Q: What is the target?

A: A beta-lactamase from Sphingomonas, from the enzyme family that breaks down penicillin-like antibiotics. All structures and binding outcomes here are computed, not measured.

Q: The starting sequences are these.

Target: MTSFAYRLFIAAGLVASPTASASQASDPLAPLPSDAVQQTRAVKTGPLELREQISSLSRAFPGIAGVSVMSIKDGWQIGYNDRKLFPQQSCSKLWVAITALDAVDRGRVSLNDRVTIGRDDLTLFHQPIRTKVLGNGSHTTTLGALLQSAITESDNTANDKLMRSVGGPLAVRDMIDSKRLGSIRFYEGERALQSRIAGLIWSQSYSVGDAFYKARGALPSAVRKASFERYIADPYDGAAPQAVTQSLARLKRGELLSPASTQRLLSTMASTKTGALRVRAAMKPGWKWSHKTGTGQNFQGRVGGINDIGILTAPDGTAYAMAIMTVPSKSDGAAQEFMQKIARAVIADHEARRGG

Binder: MTKKEKKELKKLIVKVAKLIDKAEGQMFDDGKIENNDENEKKFAKILKIFDKVLSSKGGDLKEKLKKAKKLLKLMKKFLKKN

Where do they meet?

A: Two helices of the 82-residue minibinder lie against target loops and helices. Helix 1 meets F125, H126, R130 and the stretch from T274 to R278, while helix 2 meets L134, Y213, R216 and N298. Throughout, residues numbered above 82 are the target's, and the rest are the binder's.

Q: Could K18F, L47F and L54I give the binder a tighter hold?

A: No, the predicted hold is looser. In helix 2, F47 covers G209, D210 and Y213 just as leucine does, but I54 loses L134, and E40 loses Y213. F18, in helix 1, makes no lasting contact. The added hydrophobic bulk seems to buy nothing, and the starting design remains the incumbent.

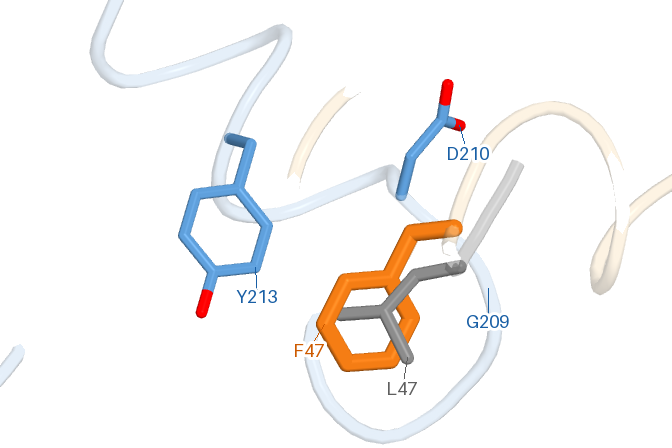
L47F beside G209, D210 and Y213, with the old side chain gray, the new one orange and target residues blue. The close-ups each come from a single predicted structure, whose polar contacts are dashed; the text goes by what most predictions agree on, which may be fewer bonds.

Q: Does predicted binding survive E24P and D51I intact?

A: No, it weakens sharply. P24 still rests on F125 and H126 but loses the salt bridge to R130, and D29 loses H126. Proline also lacks a backbone hydrogen-bond donor, which may disturb helix 1. In helix 2, I51 keeps the contact with G209 but removes another negative charge.

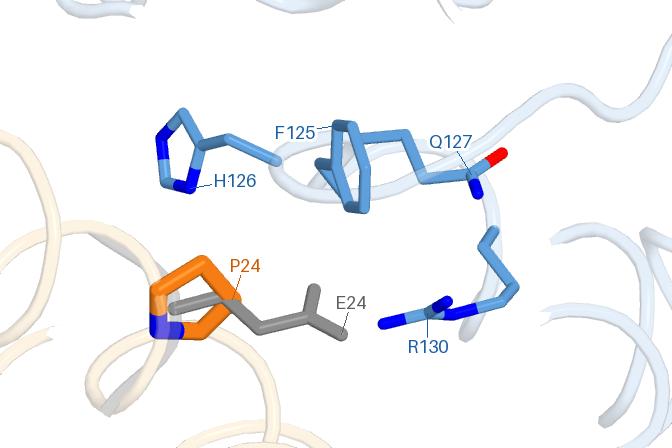
E24P with target F125, H126 and R130.

Q: Classify the effect of E24K and N36M on affinity: enhancing, neutral or detrimental?

A: Strongly detrimental, as modelled. K24 gives up F125 and the R130 salt bridge, plausibly because lysine and arginine repel. M36, in the connecting loop, settles against N298, but the pose shifts and K48 ends up near the like-charged K214.

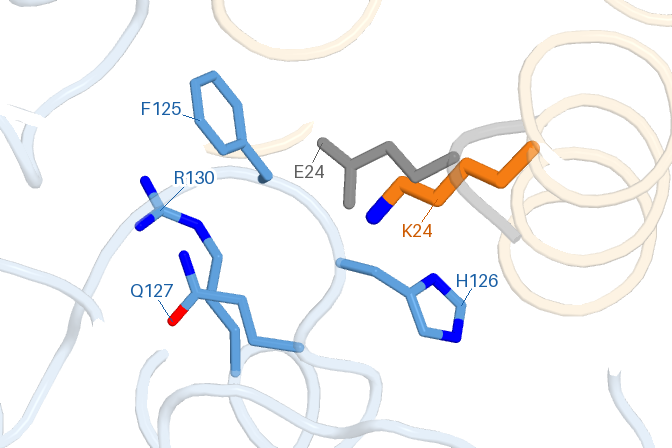
E24K with target F125, H126 and R130.

Q: Does the candidate with G25K and L54V gain or lose affinity against the incumbent?

A: It gains predicted affinity and becomes the incumbent. V54 touches T131 as well as L134, while K25, in helix 1, has no steady contact. The pose shifts: E24 trades its R130 salt bridge for a hydrogen bond to H126, and D29 bonds to the G275 backbone. Lysine suits a helix better than glycine, and the smaller valine may let the binder reseat, but neither can be credited alone.

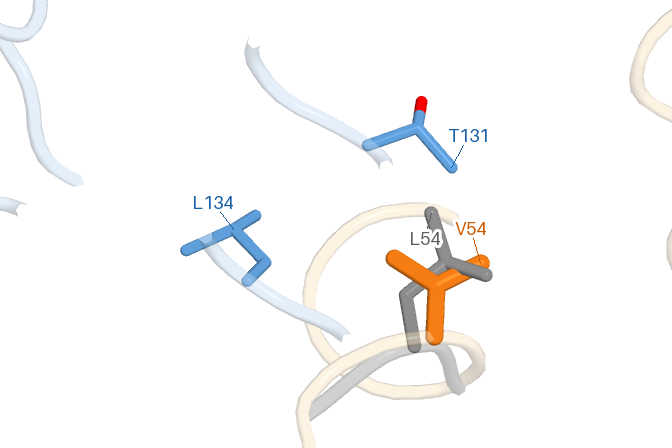
L54V with target T131 and L134, the old binder laid onto the new pose.

Q: Is complex formation favoured or disfavoured by D21N, F28Y and A44G?

A: Favoured, in the prediction, so all three join the new incumbent. In helix 1, Y28 lies against F125 and keeps the backbone bond to T295, while N21 only grazes H126 and P128. G44, in helix 2, has less contact with Y213 than alanine. In the connecting loop, E34 gains a hydrogen bond to N298, and N35 one to the G296 backbone. The benefit may come from this overall refitting.

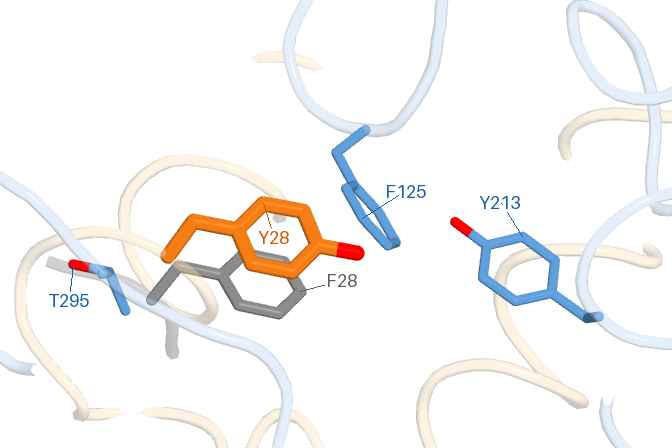
F28Y with target F125, Y213 and T295.

Q: With D29K, E40W and V54L, is binding tightened or loosened?

A: Loosened, by the look of the model. D29, late in helix 1, has a salt bridge to R278 and hydrogen bonds to G275, R278 and Q336; K29 keeps only its contact with T274. In helix 2, W40 reaches F125 but forfeits the R216 salt bridge, while L54 adds T131 and G135. Extra packing apparently cannot repay the lost charge pairs.

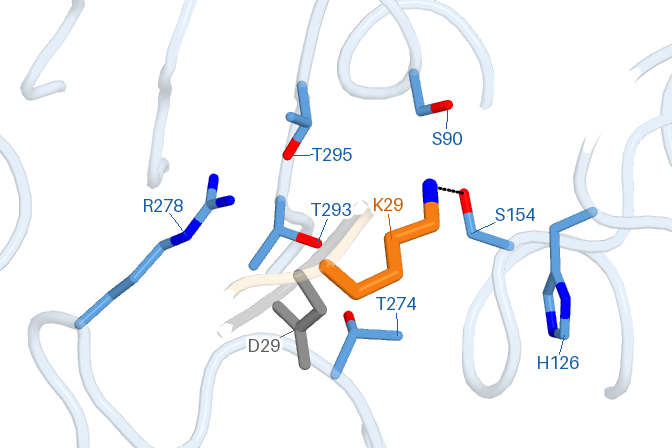
D29K with target T274, R278 and T295.

Q: Could D29E and S55I tighten the hold?

A: No, the predicted hold stays similar, and the incumbent stands. The longer E29 exchanges the R278 salt bridge for a hydrogen bond to S154 and contact with H126, apparently an even trade. I55, just past helix 2, leans on R119 and L134, where serine only brushes L134.

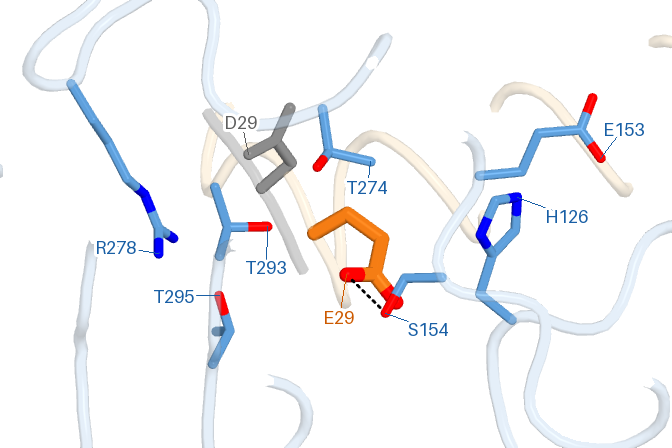
D29E with target H126, S154 and R278.

Q: Does predicted binding survive Y28E, E34L and K45R intact?

A: No, it weakens. E28 keeps the backbone bond to T295 but has no ring to lay against F125. L34 cannot hydrogen-bond to N298 through its side chain, and neighbouring N35 loses its bonds too. R45, in helix 2, skims D210 as lysine does, so the first two substitutions are likelier causes.

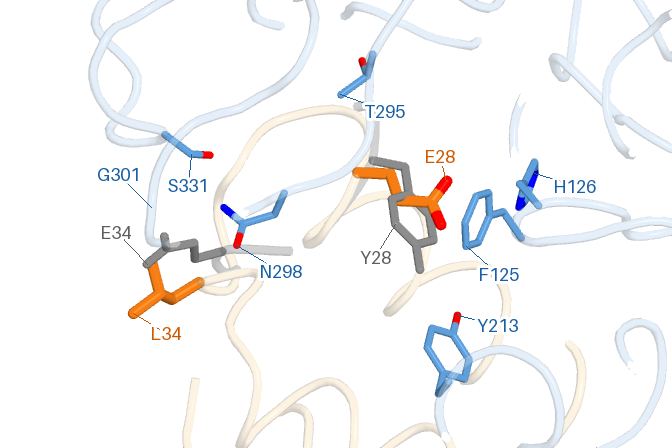
Y28E and E34L with target F125, T295, N298 and S331.

Q: How would you classify N35A and D51N?

A: Neutral for predicted affinity, so neither is kept. A35 drops the hydrogen bonds to G296 and N298. N51 stays on L134 but loses the R130 salt bridge and the bond to the G209 backbone. E24 picks up R130, which may compensate.

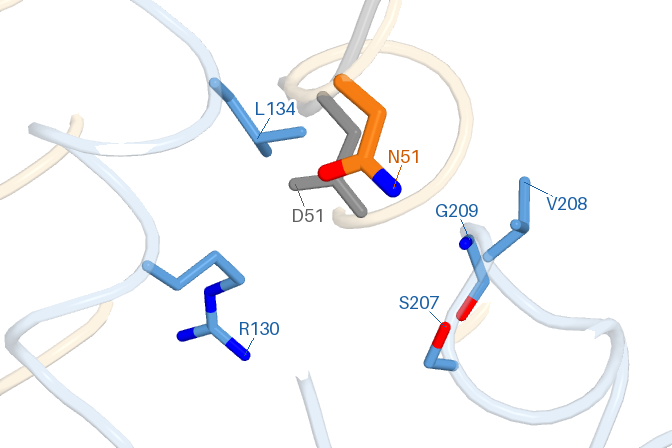
D51N with target R130, L134 and G209.

Q: Does the candidate with E24Y and E40I gain or lose affinity?

A: It loses predicted affinity. Y24 sits against F125 and H126 but lacks glutamate's hydrogen bond to H126. I40 retains Y213 but cannot pair with R216. Both replace an acid with a greasier side chain, which suggests that shape alone is insufficient here.

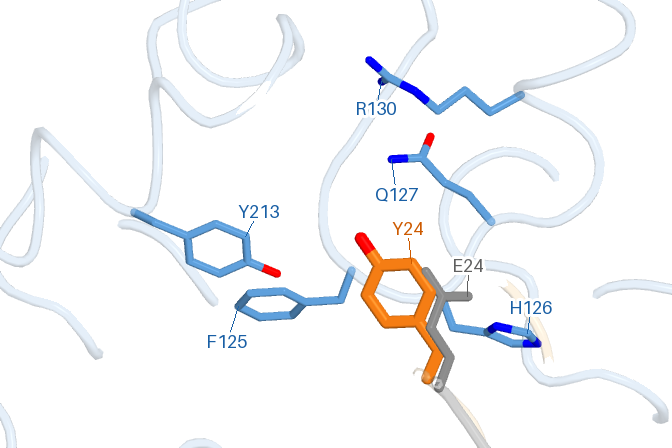
E24Y with target F125, H126 and R130.

Q: Is complex formation favoured by E34Y, L47S and D51S?

A: It is heavily disfavoured in the model. Y34 loses the N298 bond and most contact with S331. S51 keeps the G209 backbone bond but loses R130 and L134. S47 touches G209, whereas leucine lightly borders R130, G209 and Y213. Two small serines may leave this face of helix 2 underfilled and less stable.

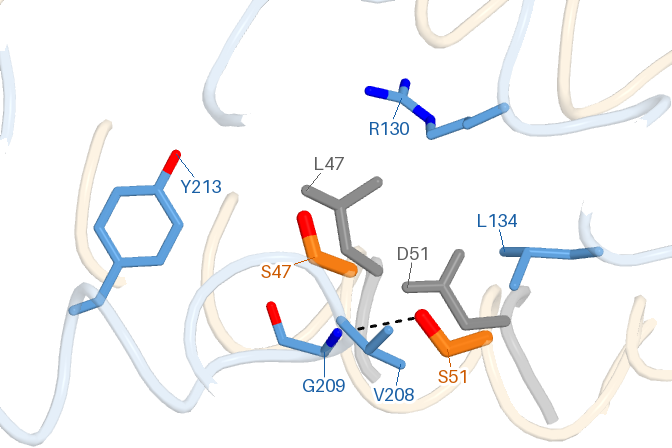
D51S and L47S with target R130, L134, G209 and Y213.

Q: With N35A and N36T, is binding tightened or loosened?

A: Seemingly neither, going by the prediction. A35 again lacks the bonds to G296 and N298, and T36 grazes N298 as asparagine does. Exposed loop hydrogen bonds compete with water, which may be why they count for little. The incumbent stays.

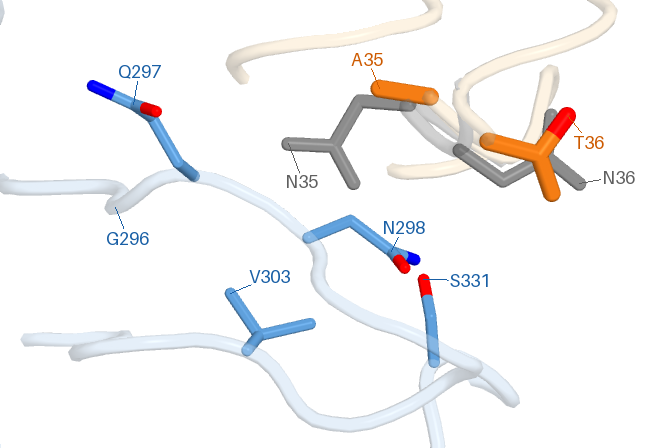
N35A and N36T with target G296 and N298.

Q: Could D29E and N35A together give a tighter hold?

A: No, the computed hold is much the same. E29 again bonds to S154 in place of the R278 salt bridge, A35 sheds its loop bonds, and E24 exchanges its H126 bond for R130. The polar network appears to have comparable alternative arrangements.

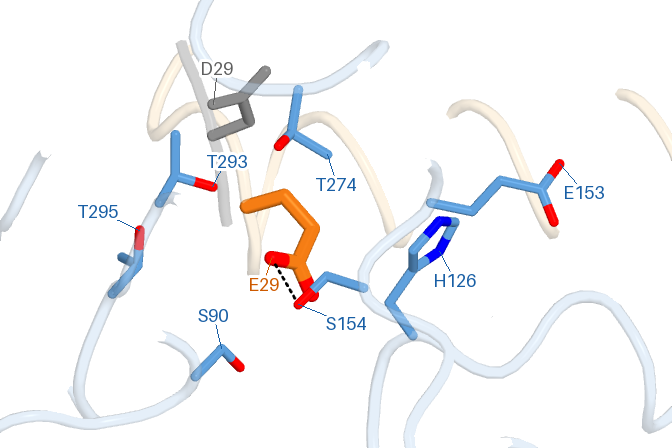
D29E with target H126, S154 and T274.

Q: Does predicted binding survive D29E and K32T?

A: Yes, intact, though without a gain to displace the incumbent. E29 once more reaches S154 and H126. In the connecting loop, T32 is as marginal to L277 as lysine, so that positive charge seems dispensable.

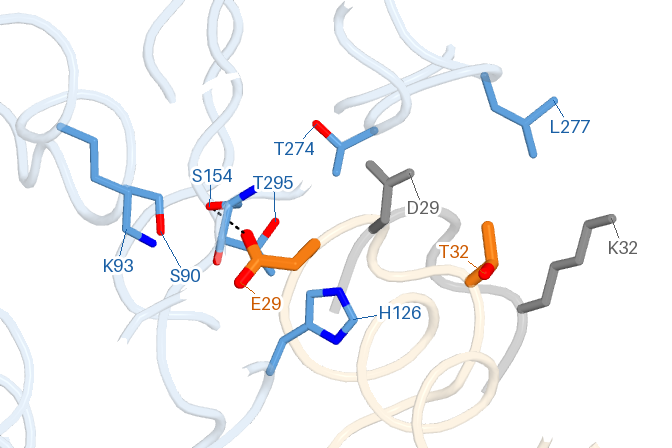
D29E and K32T with target H126, S154 and L277.

Q: Are D51N and S55I enhancing, neutral or detrimental?

A: Neutral, as predicted, and neither is carried forward. N51 keeps L134 but gives up R130 and G209. I55 adds contact with R119 and L134, while neighbouring S56 loses its backbone bond to L134 and its contact with G135. Gains and losses may cancel.

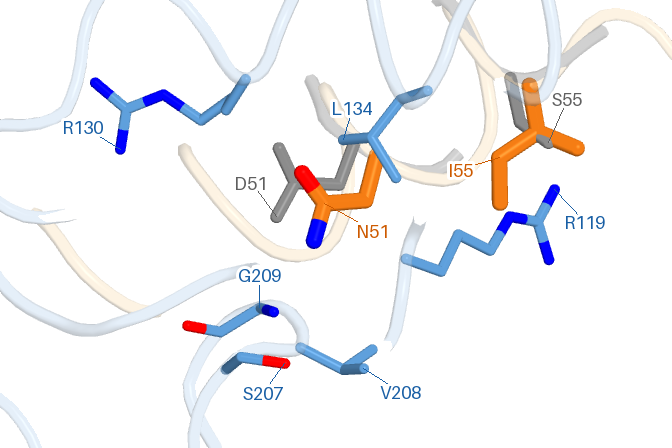
D51N and S55I with target R119, R130 and L134.

Q: Does the candidate with D30F and N35R gain or lose affinity?

A: Neither; predicted affinity is conserved, and the incumbent stays. At the end of helix 1, F30 keeps aspartate's contact with L277 and its backbone bond to Q336, which needs no particular side chain. R35 swaps the G296 and N298 bonds for a salt bridge to D332. E34 loses its contacts without a net penalty, so they seem replaceable.

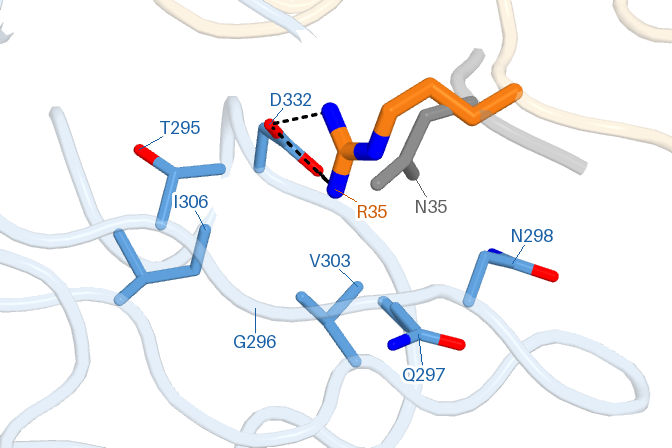
N35R with target G296, N298 and D332.

Q: Is complex formation favoured or disfavoured by L47E, F50V and D51N?

A: Disfavoured, according to the model. E47 gains a salt bridge to R130 and a hydrogen bond to Y213, but V50, also in helix 2, cannot reach T131 as phenylalanine does. N51 again retains only L134, and K48 loses G209 and D210. Since D51N is tolerated in other candidates, lost hydrophobic bulk at 47 or 50 is the likelier cause.

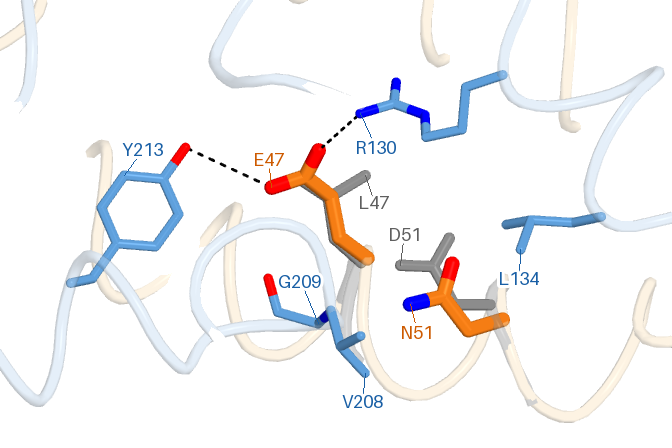
D51N and L47E with target R130, L134, G209 and Y213.

Q: Which design is best overall?

A: The incumbent carrying D21N, G25K, F28Y, A44G and L54V. It is predicted to bind better than the start, with a confidently modelled interface.

Its sequence is: MTKKEKKELKKLIVKVAKLINKAEKQMYDDGKIENNDENEKKFGKILKIFDKVVSSKGGDLKEKLKKAKKLLKLMKKFLKKN

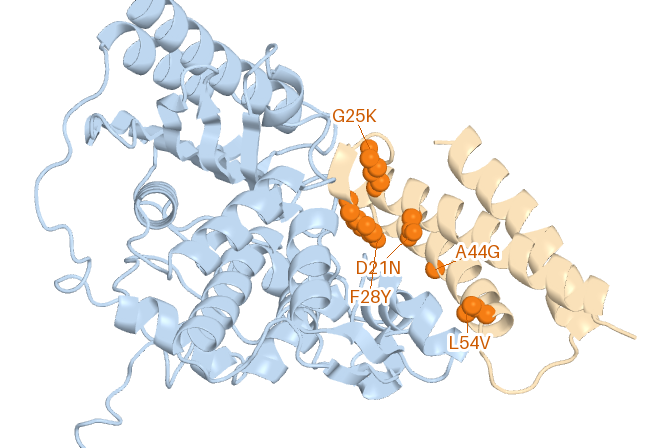
The final complex, with the target pale blue, the binder pale orange and side chains that differ from the start as orange spheres.

Q: What does this target want from a binder?

A: The predictions favour acids facing its arginine-rich, polar surface: glutamate at 24 near H126 and R130, aspartate or glutamate at 29 near R278 and S154, and glutamate at 40 beside R216. They also favour an aromatic ring at 28 against F125, leucine at 47, phenylalanine at 50 against T131, and valine at 54 against L134. Position 51 accepts aspartate or asparagine, while 30, 32, 35, 36 and 55 tolerate the changes seen in otherwise conservative candidates.

They argue against lysine at 24 or 29, proline at 24, hydrophobic replacements for the acids at 24, 34 and 40, and stripping hydrophobic bulk from 47 and 50. Because every candidate combines substitutions, each of these preferences remains an inference.